# Mutating a minibinder against a DUF3024 protein

The target is a DUF3024 domain-containing protein from Paenibacillaceae.

Target sequence: MKTRINSSKERIIMAFDAFTKKRLEKILDNYIEMKIPKHLKDEYKIFYKFRGSTITLLQERPSYMPGQRVELPIAQFRHHEDKWKIFWQDSKDKWHFVEDIKPIENFEKQLMMLEKAEFGYFWM

Its binding site spans a partly helical stretch from K35 to Y44, strand and loop residues from R61 to P73, the segment from Q89 to D93, and an aromatic-rich tail from E118 to M124. The 92-residue binder faced this site mainly through its first two helices.

Starting binder: GLVTLEELEEVIRIVRRAHSASPEPGTWDMGTFFGYLAERKRDALKERPVDLEPLLRAADEVLAEVRDPRLRAAYEEARRLIARLIEERRRQ

Computed backbone of the complex, before any changes:
């Protein structure tokens, strides 16, 4: 047991159990499947990463430079006190809470908020 | 001179406020615009040259589809700012 010790914050906010993580992954997978038009799925990808109780949603897409691809964060969901907060990433790679989107318990509803506010915060 | 991060963030601010107030769902062309913008911001942060012409074209694709008048006005304002930045650099 050599490198198990995390920050005190991570020990307080435990990783999801396997059943919960599976449910969240299914919700995310369904969202991604519906988000990318079928004719674009070979060029545009959306994926996610779990870290503790945090989920980061990312895109991989063609760069404006021909022949190159880029990975760009879309949003980050942090689970805190049974509620999901949404964060956006600025140009200096810092994450900021989206104050206009109230934290709520339902992850799927929080994920759908991306469709309503997304391009001002999230597709950067 | 180089396009600054502050100039690109002004473009973002213009459209972000409108998106937050608009019920219009996002489109793939809007995602392309923001994707190109994000790449330019990272280039500017690294003090690399920034080609803004792809942003102009992406903005035009959005304007061809956007319906909300306030969202349209914001993308038009953003486009004007991008065009001005391009012209200022060409006069060097």
């Amino acid at each position: 047991m050599k490198t198990r010790i995390n920050s005190s914050k991570e020990r307080i906010i435990m990783a999801f159990d396997a059943f919960t993580k599976k449910r969240l992954e299914k919700i995310l997978d369904n969202y991604i499947e519906m988000k990318i038009p079928k004719h674009l799925k070979d060029e545009y990808k959306i994926f996610y990463k779990f870290r503790g109780s945090t989920i980061t949603l990312l895109q991989e897409r063609p760069s404006y430079m021909p022949g190159q691809r880029v990975e760009l964060p879309i949003a980050q969901f942090r689970h805190h006190e049974d509620k999901w907060k949404i964060f956006w990433q600025d140009s200096k790679d810092k994450w900021h809470f989206v104050e206009d989107i109230k934290p709520i318990e339902n992850f799927e509803k929080q994920l759908m908020m991306l469709e309503k506010a997304e391009f001002g915060y999230f597709w950067m | 001179g180089l396009v600054t991060l502050e100039e690109l963030e002004e473009v973002i601010r213009i459209v972000r406020r409108a998106h937050s107030a608009s019920p219009e769902p996002g489109t793939w062309d809007m995602g392309t615009f923001f994707g190109y913008l994000a790449e330019r911001k990272r280039d500017a942060l690294k003090e690399r040259p920034v080609d803004l012409e792809p942003l102009l074209r992406a903005a035009d694709e959005v304007l061809a589809e956007v319906r909300d008048p306030r969202l349209r006005a914001a993308y038009e304002e953003a486009r004007r700012l991008i065009a001005r930045l391009i012209e200022e650099r060409r006069r060097q």

All structures and effects on binding were predicted from computer models of the interface, and none was measured. Each trial mutated the working design, meaning the best variant up to that point, and was compared with it.

## Trial 1: G31Y and A38Q

Together, G31Y and A38Q in helix 2 produced a large predicted gain and entered the working design. Glycine had offered only a backbone hydrogen bond to target R61, whereas tyrosine hydrogen-bonded to target K35 and lay against K35 and W123. Glutamine only grazed target L72, where alanine had packed. The added aromatic surface was the likelier source of the gain, although this trial did not separate the mutations.

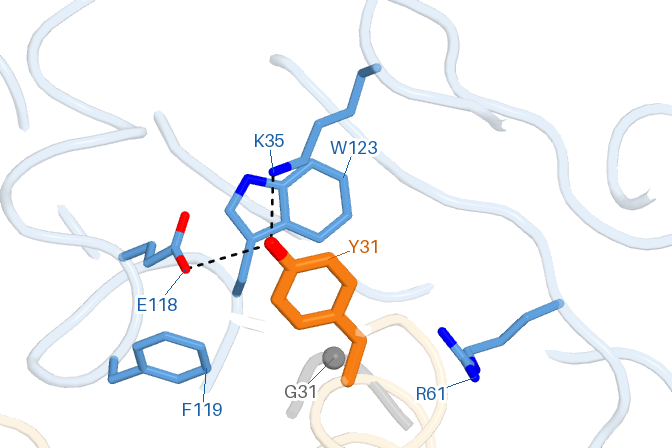
G31Y beside target K35, R61, E118, F119 and W123, with the old residue gray, the new one orange and target residues blue. Only one of the repeated predictions is pictured each time, with dashes for its possible hydrogen bonds; the description keeps to bonds found in a majority of the models.

## Trial 2: F34M

Computed binding went down with F34M in helix 2, so phenylalanine stayed. Methionine kept the contact with target M124 and added F119, while binder H19 lost touch with target M124. The contacts gave no clear explanation, but a rigid ring may suit this nonpolar patch better than a flexible chain.

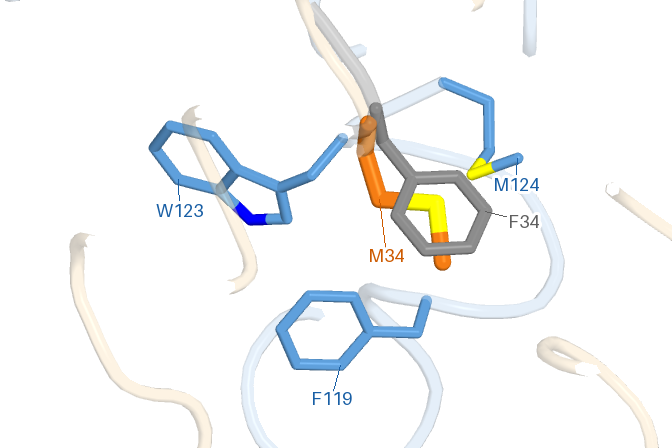
F34M near target F119, W123 and M124.

## Trial 3: E39A

E39A in helix 2 caused a large predicted loss and was discarded. Glutamate had hydrogen-bonded to target S63 and the backbone of Y64, resting against both and against V70. The alanine variant could not be placed reliably on the target, suggesting that the carboxylate anchored the helix to this loop.

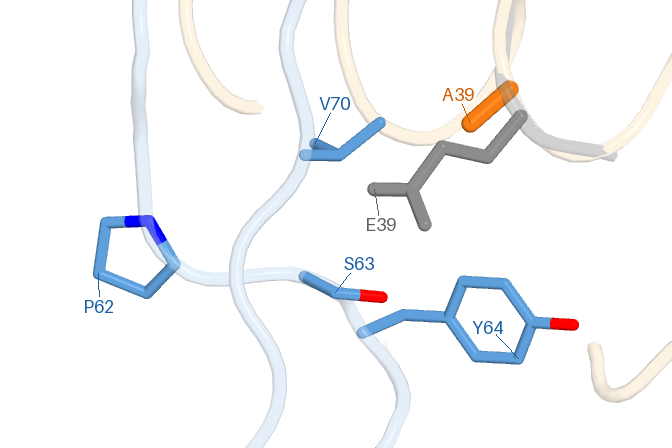
E39A overlaid on the earlier pose, with target P62, S63, Y64 and V70.

## Trial 4: I12D and S20R

With I12D and S20R in helix 1, computed binding went up, and both were kept. Neither old residue had touched the target consistently. Aspartate merely brushed target M124, but the long arginine reached target G120 and Y121 and hydrogen-bonded to the G120 backbone. Binder R16 meanwhile traded its packing against target G120 for a bond to the F122 backbone. A better hold on the tail plausibly explained the pair's gain.

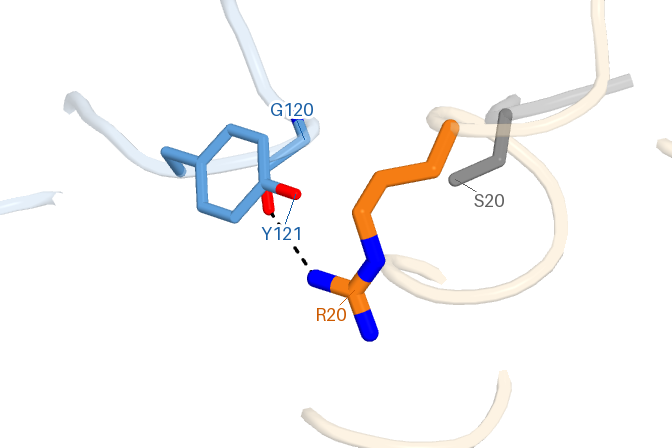
S20R beside target G120 and Y121.

## Trial 5: G35N

G35N in helix 2 sent computed binding sharply down and was rejected. Glycine had scarcely met target R61 and L72. Asparagine packed against both and hydrogen-bonded to target Q59 and R61, yet binder R16 and R20 lost bonds to the backbone of the target's tail. Making room for a side chain here may have displaced the binder, costing more than the local contacts returned.

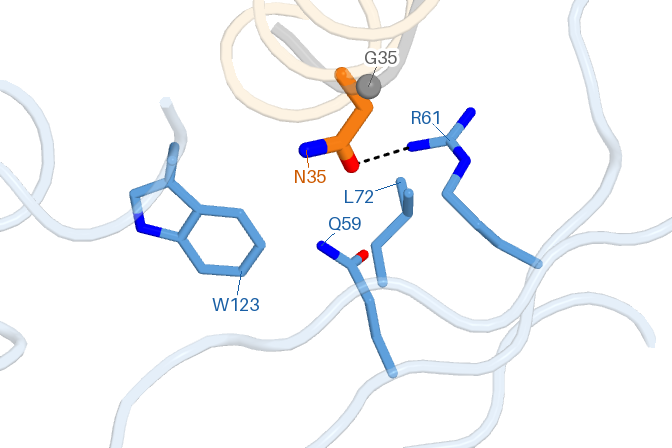
G35N among target Q59, R61, L72 and W123.

## Trial 6: E9T

A predicted loss followed E9T in helix 1, leaving the working design unchanged. Glutamate had lightly touched target S91, while the shorter threonine found no consistent partner. The backbone of binder G26 also lost its hydrogen bond to target E118, so the effect may have been indirect.

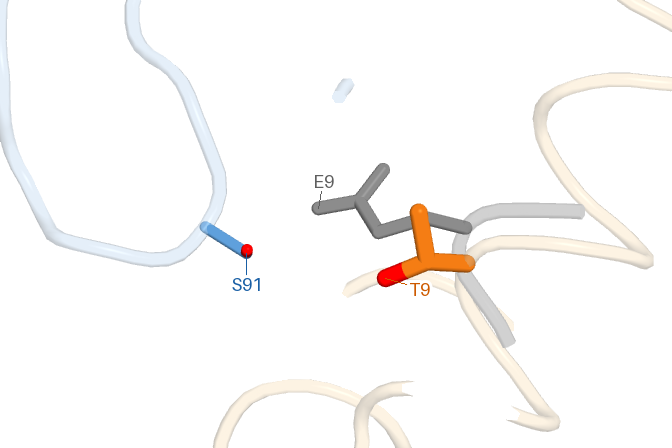
E9T near target S91.

## Trial 7: R40M

R40M in helix 2 gave a predicted gain and was carried forward. Both side chains lay against target Y64, but methionine could cover the ring without bringing a charge, which may have helped. Binder W28 also gained contact with target K35 and I36, as did binder Y36 with target S63.

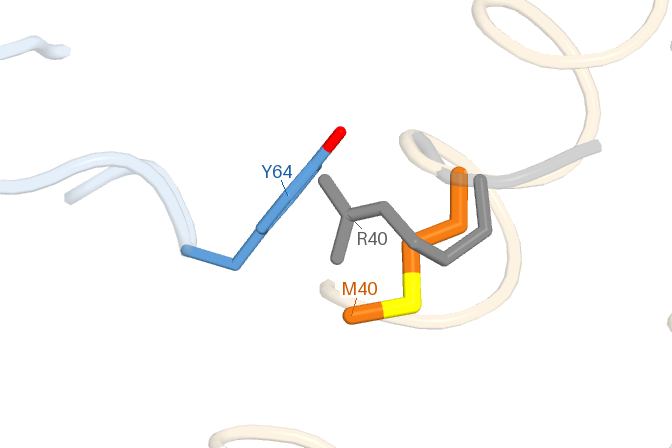
R40M beside target Y64.

## Trial 8: E39L and R42P

Combining E39L and R42P in helix 2 drove computed binding far down, and neither was kept. No dependable bound arrangement emerged. Leucine could not reproduce glutamate's hydrogen bonds to target S63 and Y64. Proline, which tends to disrupt helices, removed an arginine that had formed a salt bridge with target D93, bonded to the D90 backbone and touched P73 and S91. Either mutation could have been damaging.

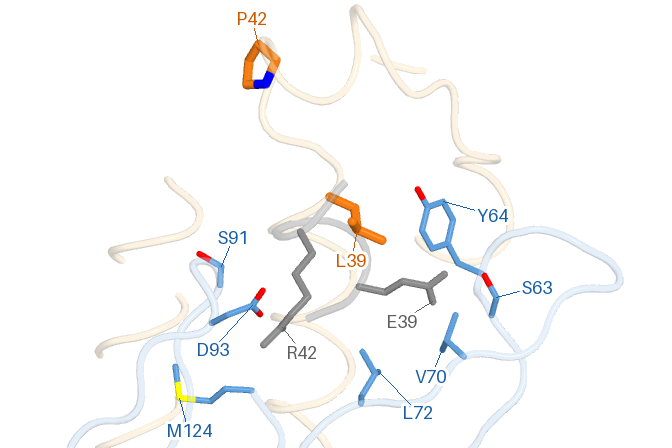
E39L and R42P overlaid on the earlier pose, with target S63, Y64, V70, S91 and D93.

## Trial 9: W28F and V50M

W28F in helix 2 and V50M in a loop left computed binding about level and were not adopted. The smaller ring retained target L40 and Y44 but gave up K35, I36 and P37. Methionine settled against target Y64, which valine had only skimmed. The effects may have cancelled, or both may have been small.

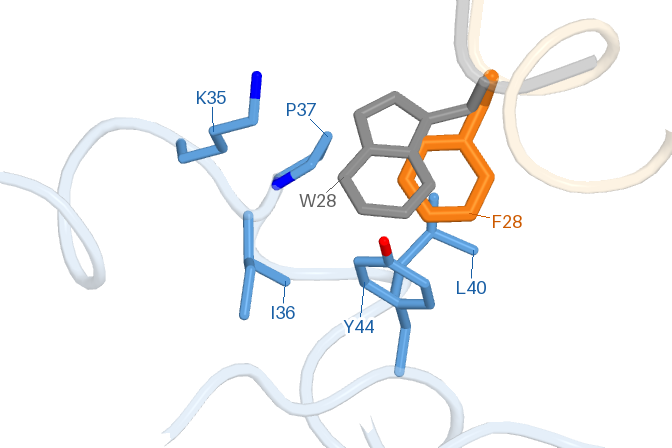
W28F near target K35, I36, P37, L40 and Y44.

## Trial 10: Q38A

Computed binding went up when Q38A restored the starting residue, and alanine rejoined the working design. Glutamine had by now packed against target L72, W123 and M124 and bonded to the M124 backbone. Alanine still touched L72 and M124, while binder R42 took over the backbone bond and reached target L72. A nonpolar residue may fit this patch better. The result also pointed to G31Y as the useful mutation in trial 1.

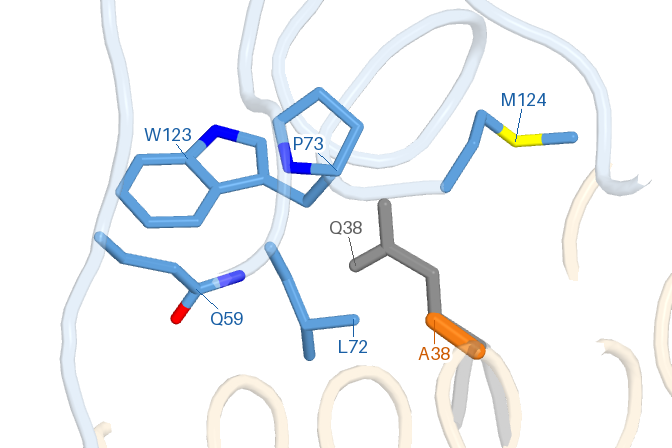
Q38A among target Q59, L72, P73, W123 and M124.

## Trial 11: Y36F

Y36F in helix 2 made no appreciable difference to computed binding, so tyrosine remained. Either ring rested against target S63 and Y64, implying that the hydroxyl contributed little.

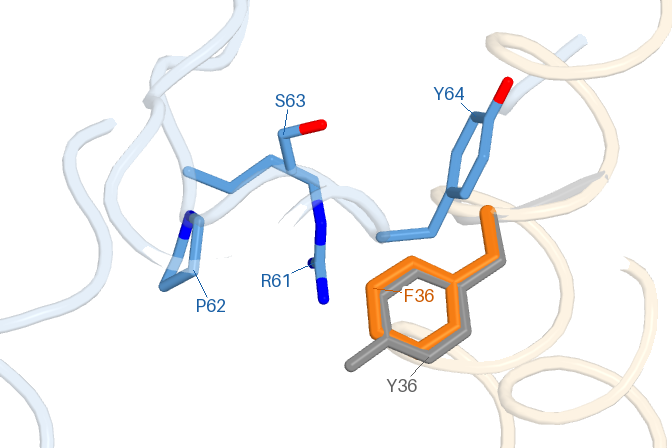
Y36F beside target R61, P62, S63 and Y64.

## Trial 12: A38M

After A38M, computed binding held roughly steady, and alanine was retained. Methionine contacted target D90 and S91 in place of L72 and M124. Binder R16 lost bonds to the target's tail, while binder W28 gained packing. The position apparently tolerated a longer, flexible side chain by exchanging contacts.

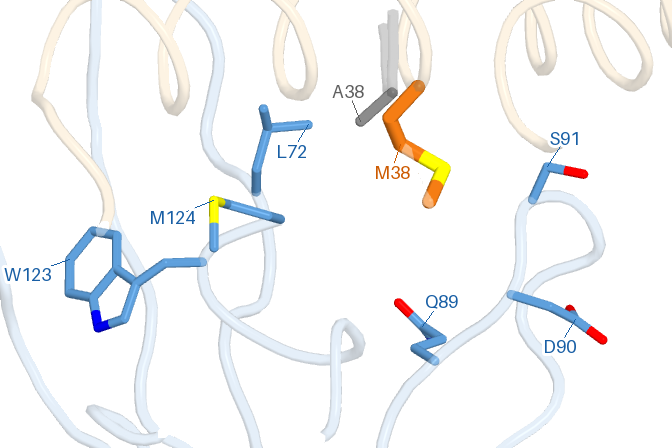
A38M among target L72, D90, S91 and M124.

## Trial 13: L5R

L5R in helix 1 brought neither a clear predicted gain nor a loss and was set aside. Leucine had made glancing contact with target S91 and K92. Arginine put a positive charge near that lysine, but solvent at the interface's edge may have softened the repulsion.

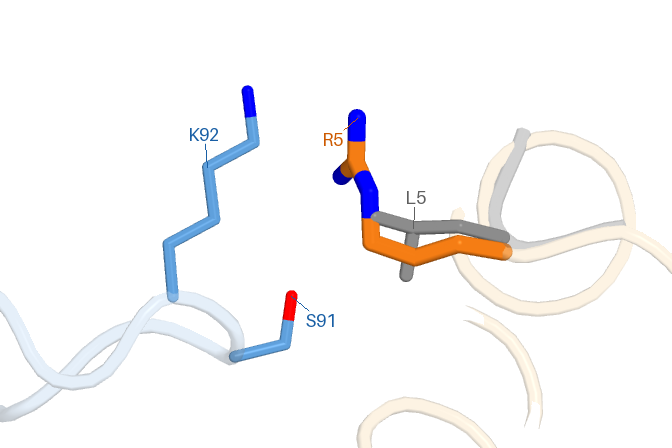
L5R near target S91 and K92.

## Trial 14: W28K

Computed binding was essentially unchanged by W28K, and tryptophan stayed. Lysine lost target I36 and P37 but still lay against L40 and Y44, presumably through its hydrocarbon stem. An aromatic ring therefore seemed unnecessary here.

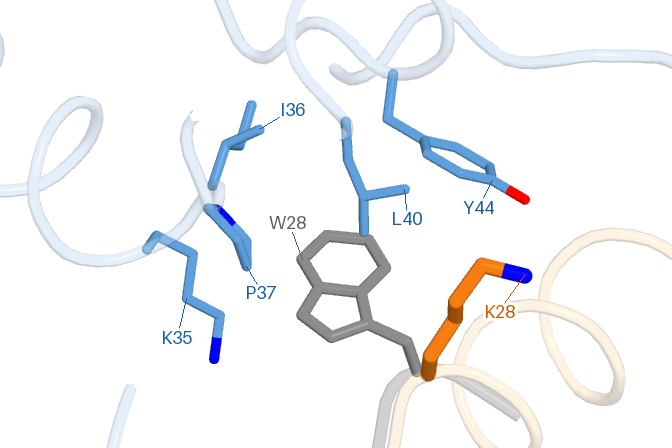
W28K near target K35, I36, P37, L40 and Y44.

## Trial 15: E39F and R42F

The pair E39F and R42F led to a large predicted loss and was dropped. The variant had no convincing placement on the target. Phenylalanine side chains could supply neither glutamate's hydrogen bonds to target S63 and Y64 nor arginine's polar links to target D90, D93 and M124. Nonpolar bulk appeared to be a poor substitute.

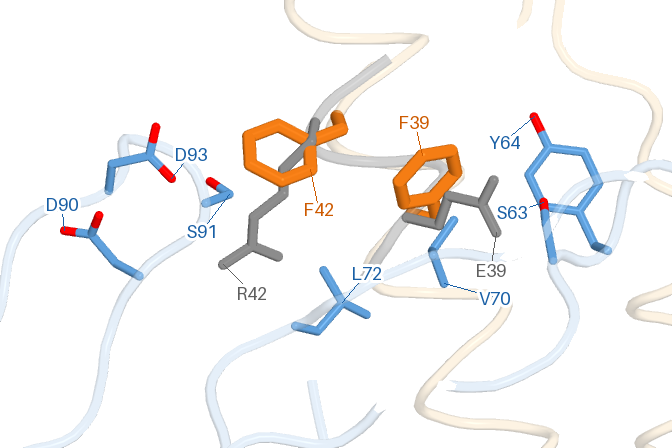
E39F and R42F overlaid on the earlier pose, with target S63, Y64, V70, D90 and D93.

## Trial 16: Y31F and A38V

Y31F with A38V moved computed binding down, so neither was taken forward. Phenylalanine preserved packing against target K35, F119 and W123 but lost tyrosine's hydrogen bonds, including those to K35 and E118. Valine met target W123 instead of L72 and M124. The missing hydroxyl, valine's poorer fit in helices, or both could have been responsible.

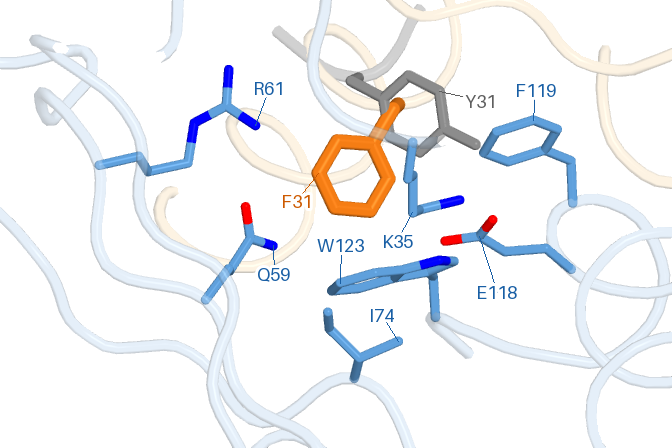
Y31F among target K35, Q59, R61, E118, F119 and W123.

## Trial 17: W28E

W28E was about neutral for computed binding and was not retained. Glutamate kept contact with target L40, lost I36, P37 and Y44, and hydrogen-bonded to target H39. That polar contact may have offset the reduced packing.

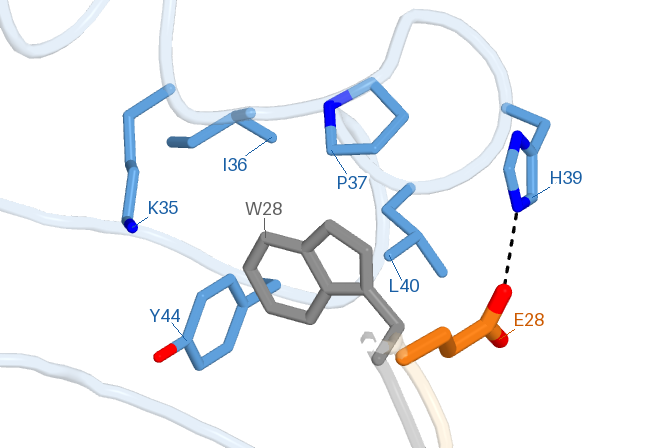
W28E near target I36, P37, H39, L40 and Y44.

## The final design: I12D, S20R, G31Y and R40M

The working design from trial 10 was the best overall, with a large predicted gain over the start and a confidently modelled interface.

Final binder: GLVTLEELEEVDRIVRRAHRASPEPGTWDMYTFFGYLAEMKRDALKERPVDLEPLLRAADEVLAEVRDPRLRAAYEEARRLIARLIEERRRQ

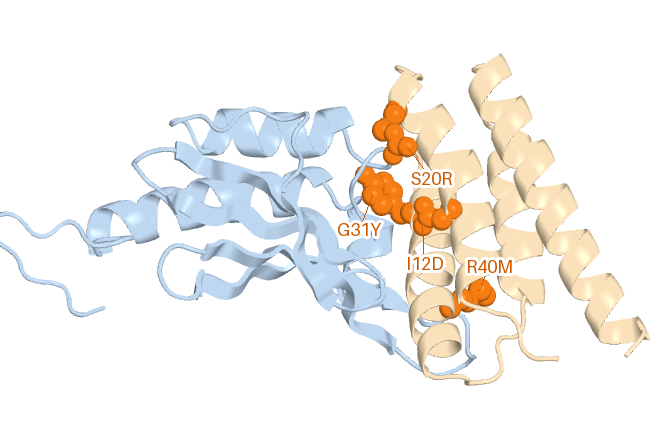
The final complex, with the target pale blue, the binder pale orange and side chains that differ from the start as orange spheres.

## What the target wants from a binder

The predictions favored an interface centered on binder helix 2. They called for glutamate at position 39 to hydrogen-bond to target S63 and Y64, and tyrosine at 31 to combine ring packing with bonds to target K35 and E118. Phenylalanine was preferred at 34, glycine at 35, alanine or methionine at 38, and methionine at 40. Binder R42 paired with target D93, although it was never mutated alone. From helix 1, arginines at 16 and 20 held the backbone of the target's tail.

Binder position 28 accepted aromatic or charged residues, 36 did not need its hydroxyl, and 5 tolerated arginine. The predictions argued against F34M, E9T and the combination of Y31F with A38V, and most strongly against putting asparagine at 35 or giving up the glutamate at 39.